The binder covers a patch of an Actinomycetes SRPBCC family protein made of a helical stretch and the strands and loops beside it. It is a 64-residue minibinder with two helices. The structures here are models, and every effect on binding is a prediction drawn from them.

Target sequence: MDGPARQPTTSPSLDPPTTRRPMTREMQVSDSVVIDADAETIWAQVADPTQMPRWSRENTGATTPEAGRPLTVDERFDGTNKRGRARWITGCVVTASEPGRRFAFDVRKIGARTPRLKSRIATWAYDFETVEGGTRVTETWTDGRGAWPDWMAGAFDRTVTGGKLFADFQRRNIRRTLAAMKADFESADRTS

Starting binder: QPLSPEERERERELFLEILREMVDFALQILANGDDDDDDDDDVREALAIVLAAIARFRAEYADQ

Each variant is built from the best design so far, the incumbent, and compared with it. Substitutions are always in the binder, and the partners they touch belong to the target.

F15Y aside, little would change in helix 1 under F15→Y + A53→Y. F15 packs against target W151 and M152, while A53, in helix 2, grazes W151. Would this variant be expected to bind less well than the starting design?

Prediction: No, about as well, so the start remains the incumbent. Y15 keeps only M152, while Y53 lies against W151, M152 and A155. Gains and losses may cancel.

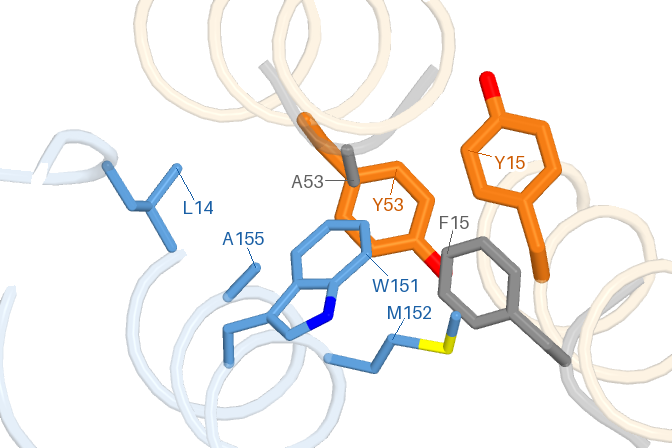
F15→Y + A53→Y near target W151, M152 and A155, with old side chains gray, new ones orange and target residues blue. In every panel, a dashed line is a polar contact in that particular model; the text follows the consensus of the predictions, so the two can differ.

In Q1→L + I29→W + N32→Y, Q1 has no steady partner, I29 rests on target R85 and A86, and N32 packs on R85 and hydrogen-bonds to its backbone. Is the modelled binding tighter or looser?

Prediction: Neither, and the incumbent stays. L1 remains free, Y32 preserves the R85 contacts, and W29 trades A86 for a hydrogen bond to the T159 backbone. The larger rings seem to fit without adding much.

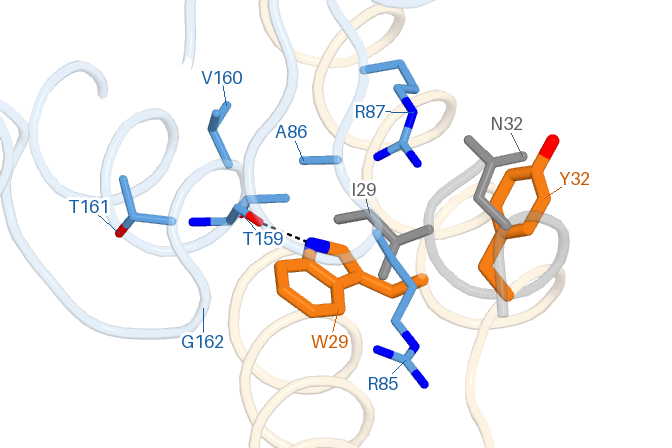
I29→W + N32→Y beside target R85, A86 and T159.

Consider F15→Q + E21→V. F15 sits on target W151 and M152. E21 packs against R116 and L117, forms a salt bridge with R116 and hydrogen-bonds to the A112 backbone. Would you expect the pair to destabilise the complex?

Prediction: No, the complex is likely stabilised, and this variant becomes the incumbent. Q15 packs on P149 and M152. V21 gives up the polar bonds but keeps R116 and L117 and reaches F156. A nonpolar side chain plausibly suits the hydrophobic L117 and F156 better than a carboxylate does, though either substitution could be responsible.

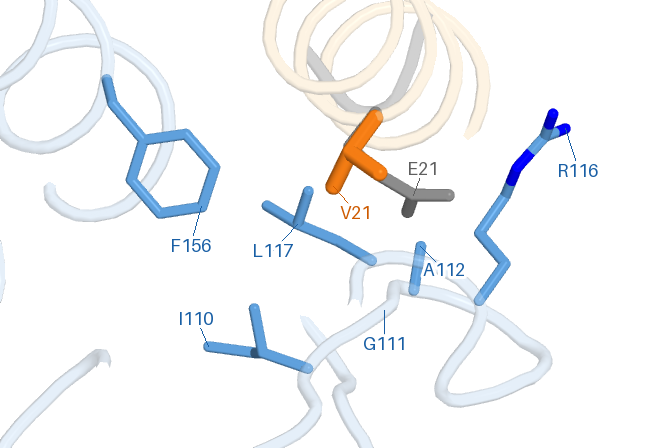
E21→V among target A112, R116, L117 and F156.

Take E17→R + I29→R + L47→F. E17 forms a salt bridge with target R116, I29 packs on R85, and L47 has no steady partner. True or false: these substitutions change modelled binding very little?

Prediction: False; binding improves, and all three are carried forward. R17 only brushes L117 and K118, and F47 makes no lasting target contact. R29 hydrogen-bonds to the backbone of T159 and V160. Arginine is well suited to the exposed carbonyls at a helix end, which may explain the gain, but its contribution is not isolated.

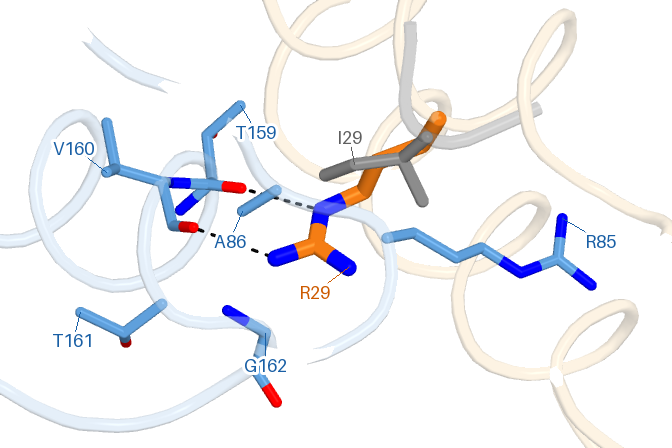
I29→R near target R85, T159 and V160.

In M22→L + D24→V + E60→K, M22 lies against target A155 and F156, D24 pairs with R116, and E60 is free. Which should bind more strongly, variant or incumbent?

Prediction: The incumbent, by a wide margin. L22 keeps F156 but exchanges A155 for T159, V24 merely skims A112, and K60 finds no partner. Losing the salt bridge, replacing flexible methionine with branched leucine, or both could account for the drop.

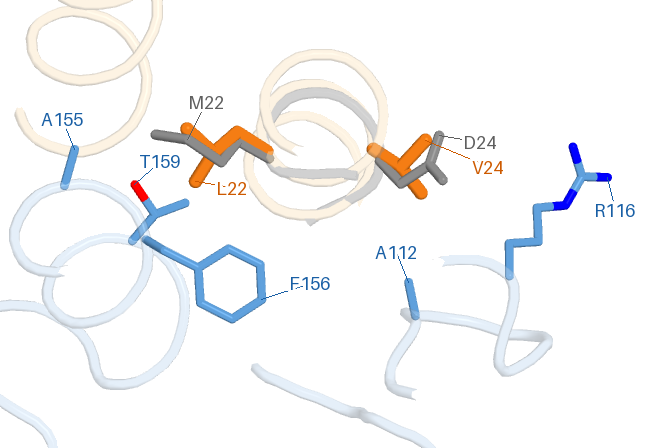
M22→L + D24→V with target A112, R116, A155, F156 and T159.

D34→P + D41→P + D42→E alters the acidic stretch where the helices meet. D34 and D41 lack steady partners, and D42 grazes target R85 and G162. How does the variant compare in predicted affinity?

Prediction: It matches the incumbent closely and is not kept. P34 and E42 skim R85, and P41 stays clear. Binder D40 gains a salt bridge to R85 while binder R29 loses its bond to T159, perhaps an even trade.

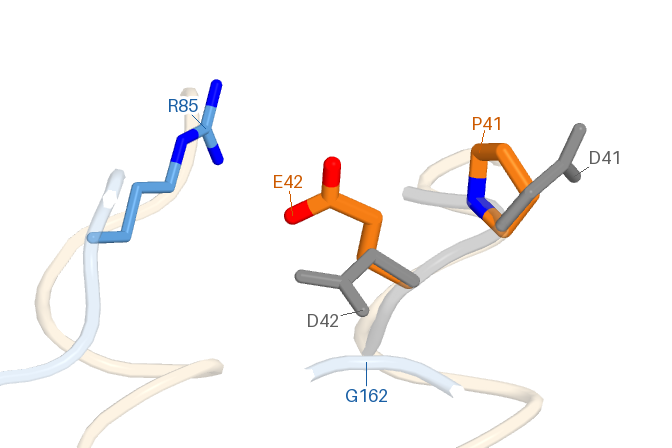
D41→P + D42→E near target R85 and G162.

With E11→R + R20→S + D39→Y, the old E11 is free, R20 sits near the like charge of target R116, and D39 brushes R85. Would this variant be expected to bind less well?

Prediction: No, about as well; the incumbent stands. R11 stays free, Y39 still brushes R85, and S20 hydrogen-bonds to R116, including its backbone. The contacts look more favorable and do not explain the lack of gain.

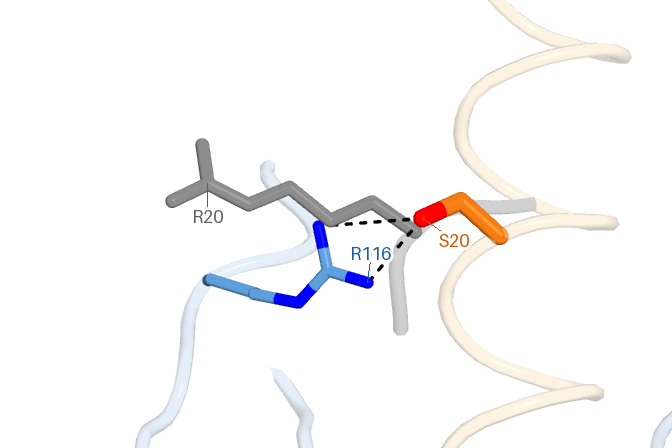
R20→S beside target R116.

R20→A + A31→E replaces the arginine near target R116 and an alanine with no steady partner. Does the model bind more tightly or more loosely?

Prediction: Neither, so the incumbent remains. The A20 backbone hydrogen-bonds to R116, and E31 forms a salt bridge with R113. Such charge pairings may be worth little where water can screen them.

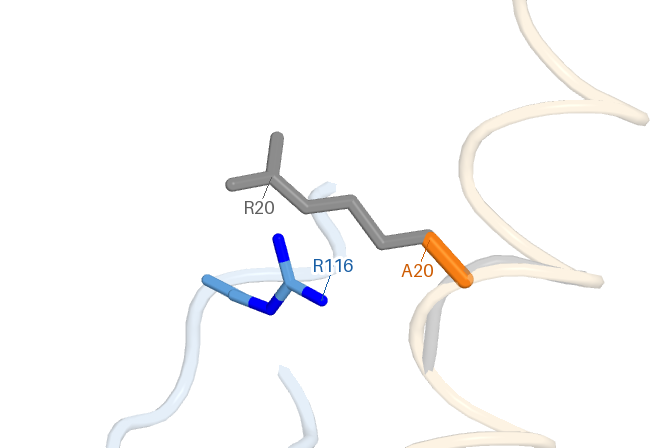
R20→A beside target R116.

In G33→A + D42→E, both old residues graze target R85, and D42 also skims G162. Would you expect a less stable complex?

Prediction: No, stability likely stays the same, and neither substitution is kept. A33 and E42 just brush R85, apparently too lightly to matter.

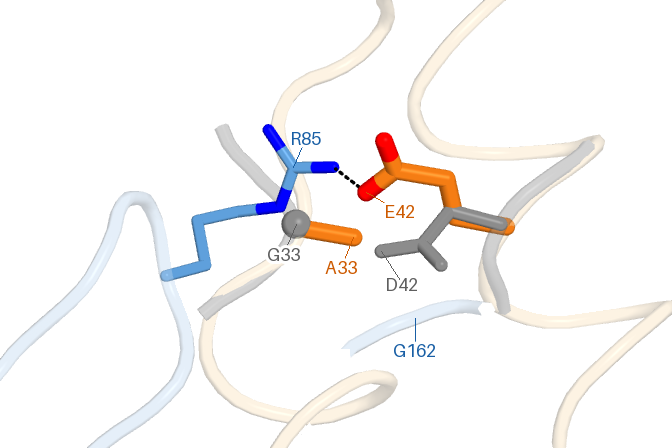
G33→A + D42→E near target R85 and G162.

R20→A + I54→E changes the neighbor of target R116 along with I54, which has no steady partner. True or false: modelled binding changes very little?

Prediction: True, and the incumbent holds. A20 again bonds to R116 through its backbone, and E54 stays off the target. Repulsion from binder R20 seems a minor burden at most.

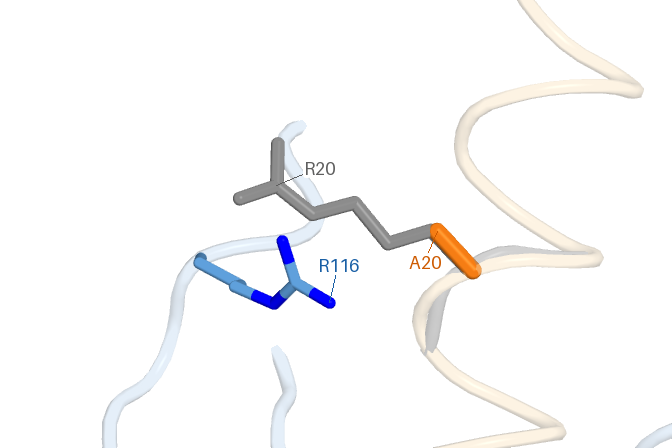
R20→A next to target R116.

For D42→E + L51→D, D42 lightly touches target R85 and G162, while L51 has no lasting target contact. Which should bind more strongly, variant or incumbent?

Prediction: They look equivalent, so nothing is carried forward. E42 grazes G162 and D51 grazes S11, probably too faintly to count. Binder R29 again lets go of T159 without evident cost.

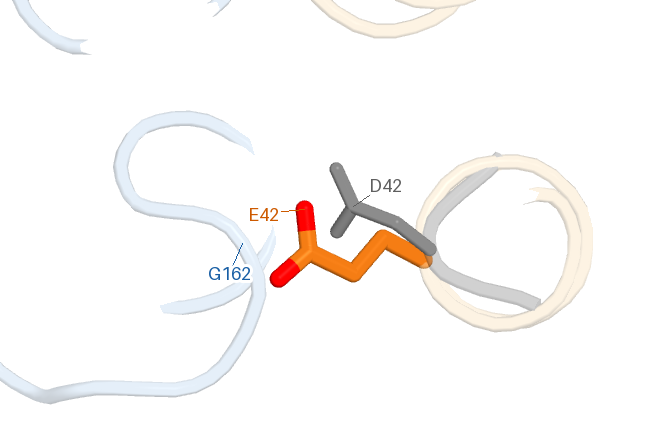
D42→E near target G162, with the old binder laid onto the new pose.

Consider I18→V + L19→F + A53→L. I18 packs against target L117, W148 and M152, L19 rests on M152, and A53 skims W151. How does predicted affinity compare with the incumbent's?

Prediction: It falls far short, and the variant is dropped. V18 keeps those partners and adds F156, L53 packs on W151, and F19 loses M152. The contacts alone hardly explain so large a loss. Smaller valine may fill its hydrophobic site less well, or phenylalanine may fit poorly at 19. Bulk at 53 is a weaker suspect, since an earlier variant tolerated tyrosine there.

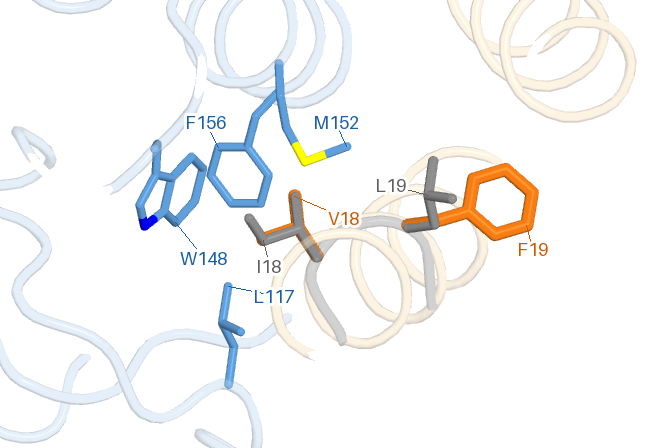
I18→V + L19→F with target L117, W148, M152 and F156.

In R17→E + M22→F + F25→L, R17 brushes target L117 and K118, M22 lies on A155 and F156, and F25 nestles among W88, G111, A112, F156 and V160. Would this variant be expected to bind less well?

Prediction: Yes, far less well, so the incumbent stays. E17 skims L117 and F22 keeps methionine's partners, but L25 retains only A112 and F156. Leucine probably underfills the site that held the ring. Other causes remain possible: binder D24 loses its salt bridge to R116, and the earlier variant that lost both this bridge and M22 also fared badly.

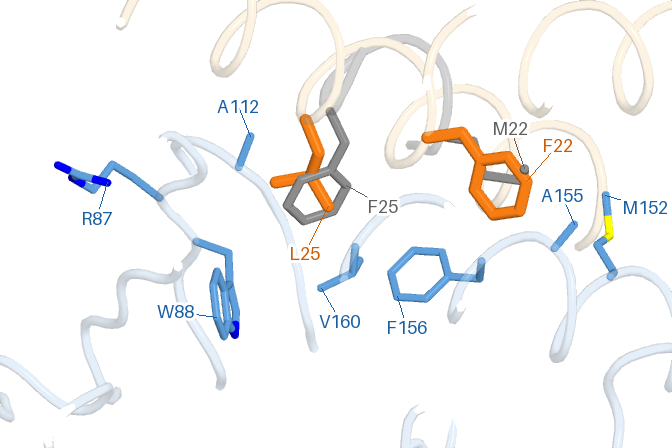
M22→F + F25→L among target W88, A112, A155, F156 and V160.

D42→E + Y61→F changes a residue grazing target R85 and G162 and another with no steady partner. Is the computed binding tighter or looser?

Prediction: Neither, and the incumbent is retained. E42 skims G162 and F61 stays clear, so these conservative swaps seem to leave the main interface alone.

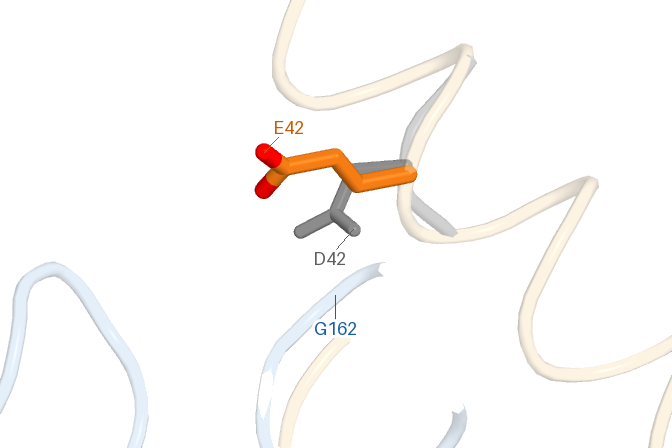
D42→E beside target G162, with the old binder superimposed on the new pose.

In A31→E + D42→E, A31 is free and D42 lightly touches target R85 and G162. Would you expect the complex to be destabilised?

Prediction: No, its stability is likely unchanged, as is the incumbent. E42 has no lasting contact, and E31 again pairs with R113, a salt bridge that appears to add little.

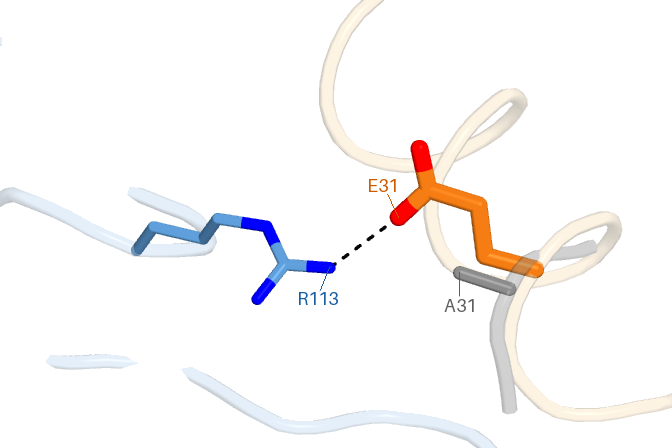
A31→E beside target R113.

Take G33→A + D42→E + E60→I. G33 and D42 brush target R85, D42 also brushes G162, and E60 has no partner. True or false: modelled binding changes very little?

Prediction: True, so the variant is set aside. A33 and E42 lose their light contacts, I60 packs on W151, and binder D34 pairs with R85. These exchanges may be too peripheral to matter.

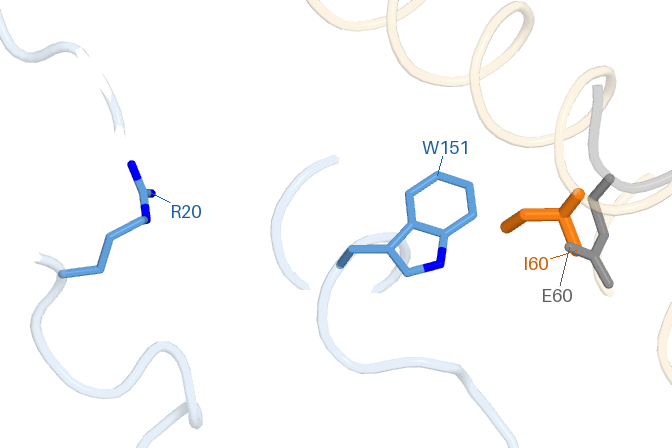
E60→I near target W151 and target R20.

With E11→K + D42→G, the old E11 is free and D42 skims target R85 and G162. Which should bind more strongly, variant or incumbent?

Prediction: Neither; they look equivalent, and the incumbent stays. K11 grazes A147 and G42 has no steady partner, suggesting that the side chain at 42 is dispensable.

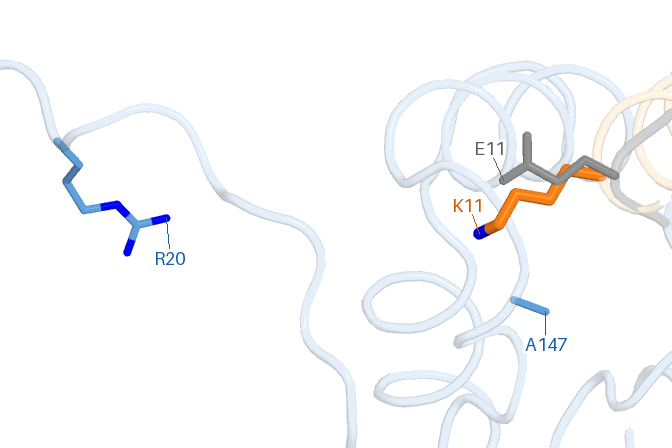
E11→K near target A147 and target R20.

The best design overall carries F15→Q + E17→R + E21→V + I29→R + L47→F. It is predicted to bind far better than the start, with a confidently modelled interface.

Final binder: QPLSPEERERERELQLRILRVMVDFALQRLANGDDDDDDDDDVREAFAIVLAAIARFRAEYADQ

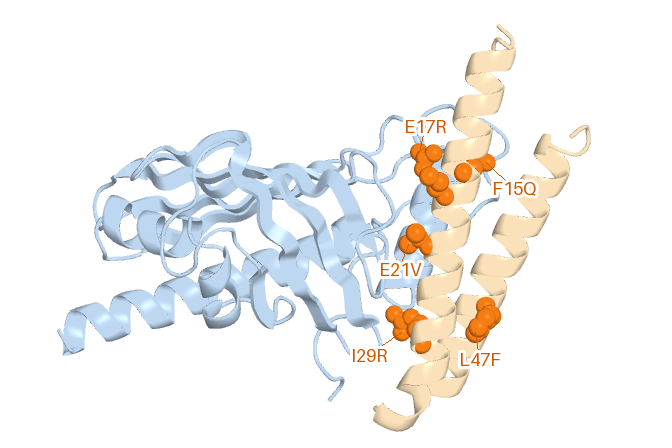
The whole final complex, with the target pale blue, the binder pale orange and side chains that differ from the start as orange spheres.

The predictions favor a closely fitted nonpolar face on binder helix 1. I18, L19, V21 and M22 cover target L117, W148, M152, A155 and F156, while the ring of F25 fills the site bounded by W88, G111, A112, F156 and V160. Polar binder residues frame this face: Q15 lies on target P149 and M152, D24 pairs with R116, R29 bonds to the backbone around V160, and Q28 and N32 bond to the backbone of R87 and R85. From helix 2, binder I49 rests on target A155 and R158, and R56 on W151.

The models argue against resizing or reshaping binder positions 18, 19, 22 and 25, or giving up the acid at 24, although these were only changed in groups and no single one can be blamed. Binder positions 11, 20, 31, 33 and 42 appear tolerant, and extra salt bridges at the rim bring no predicted gain.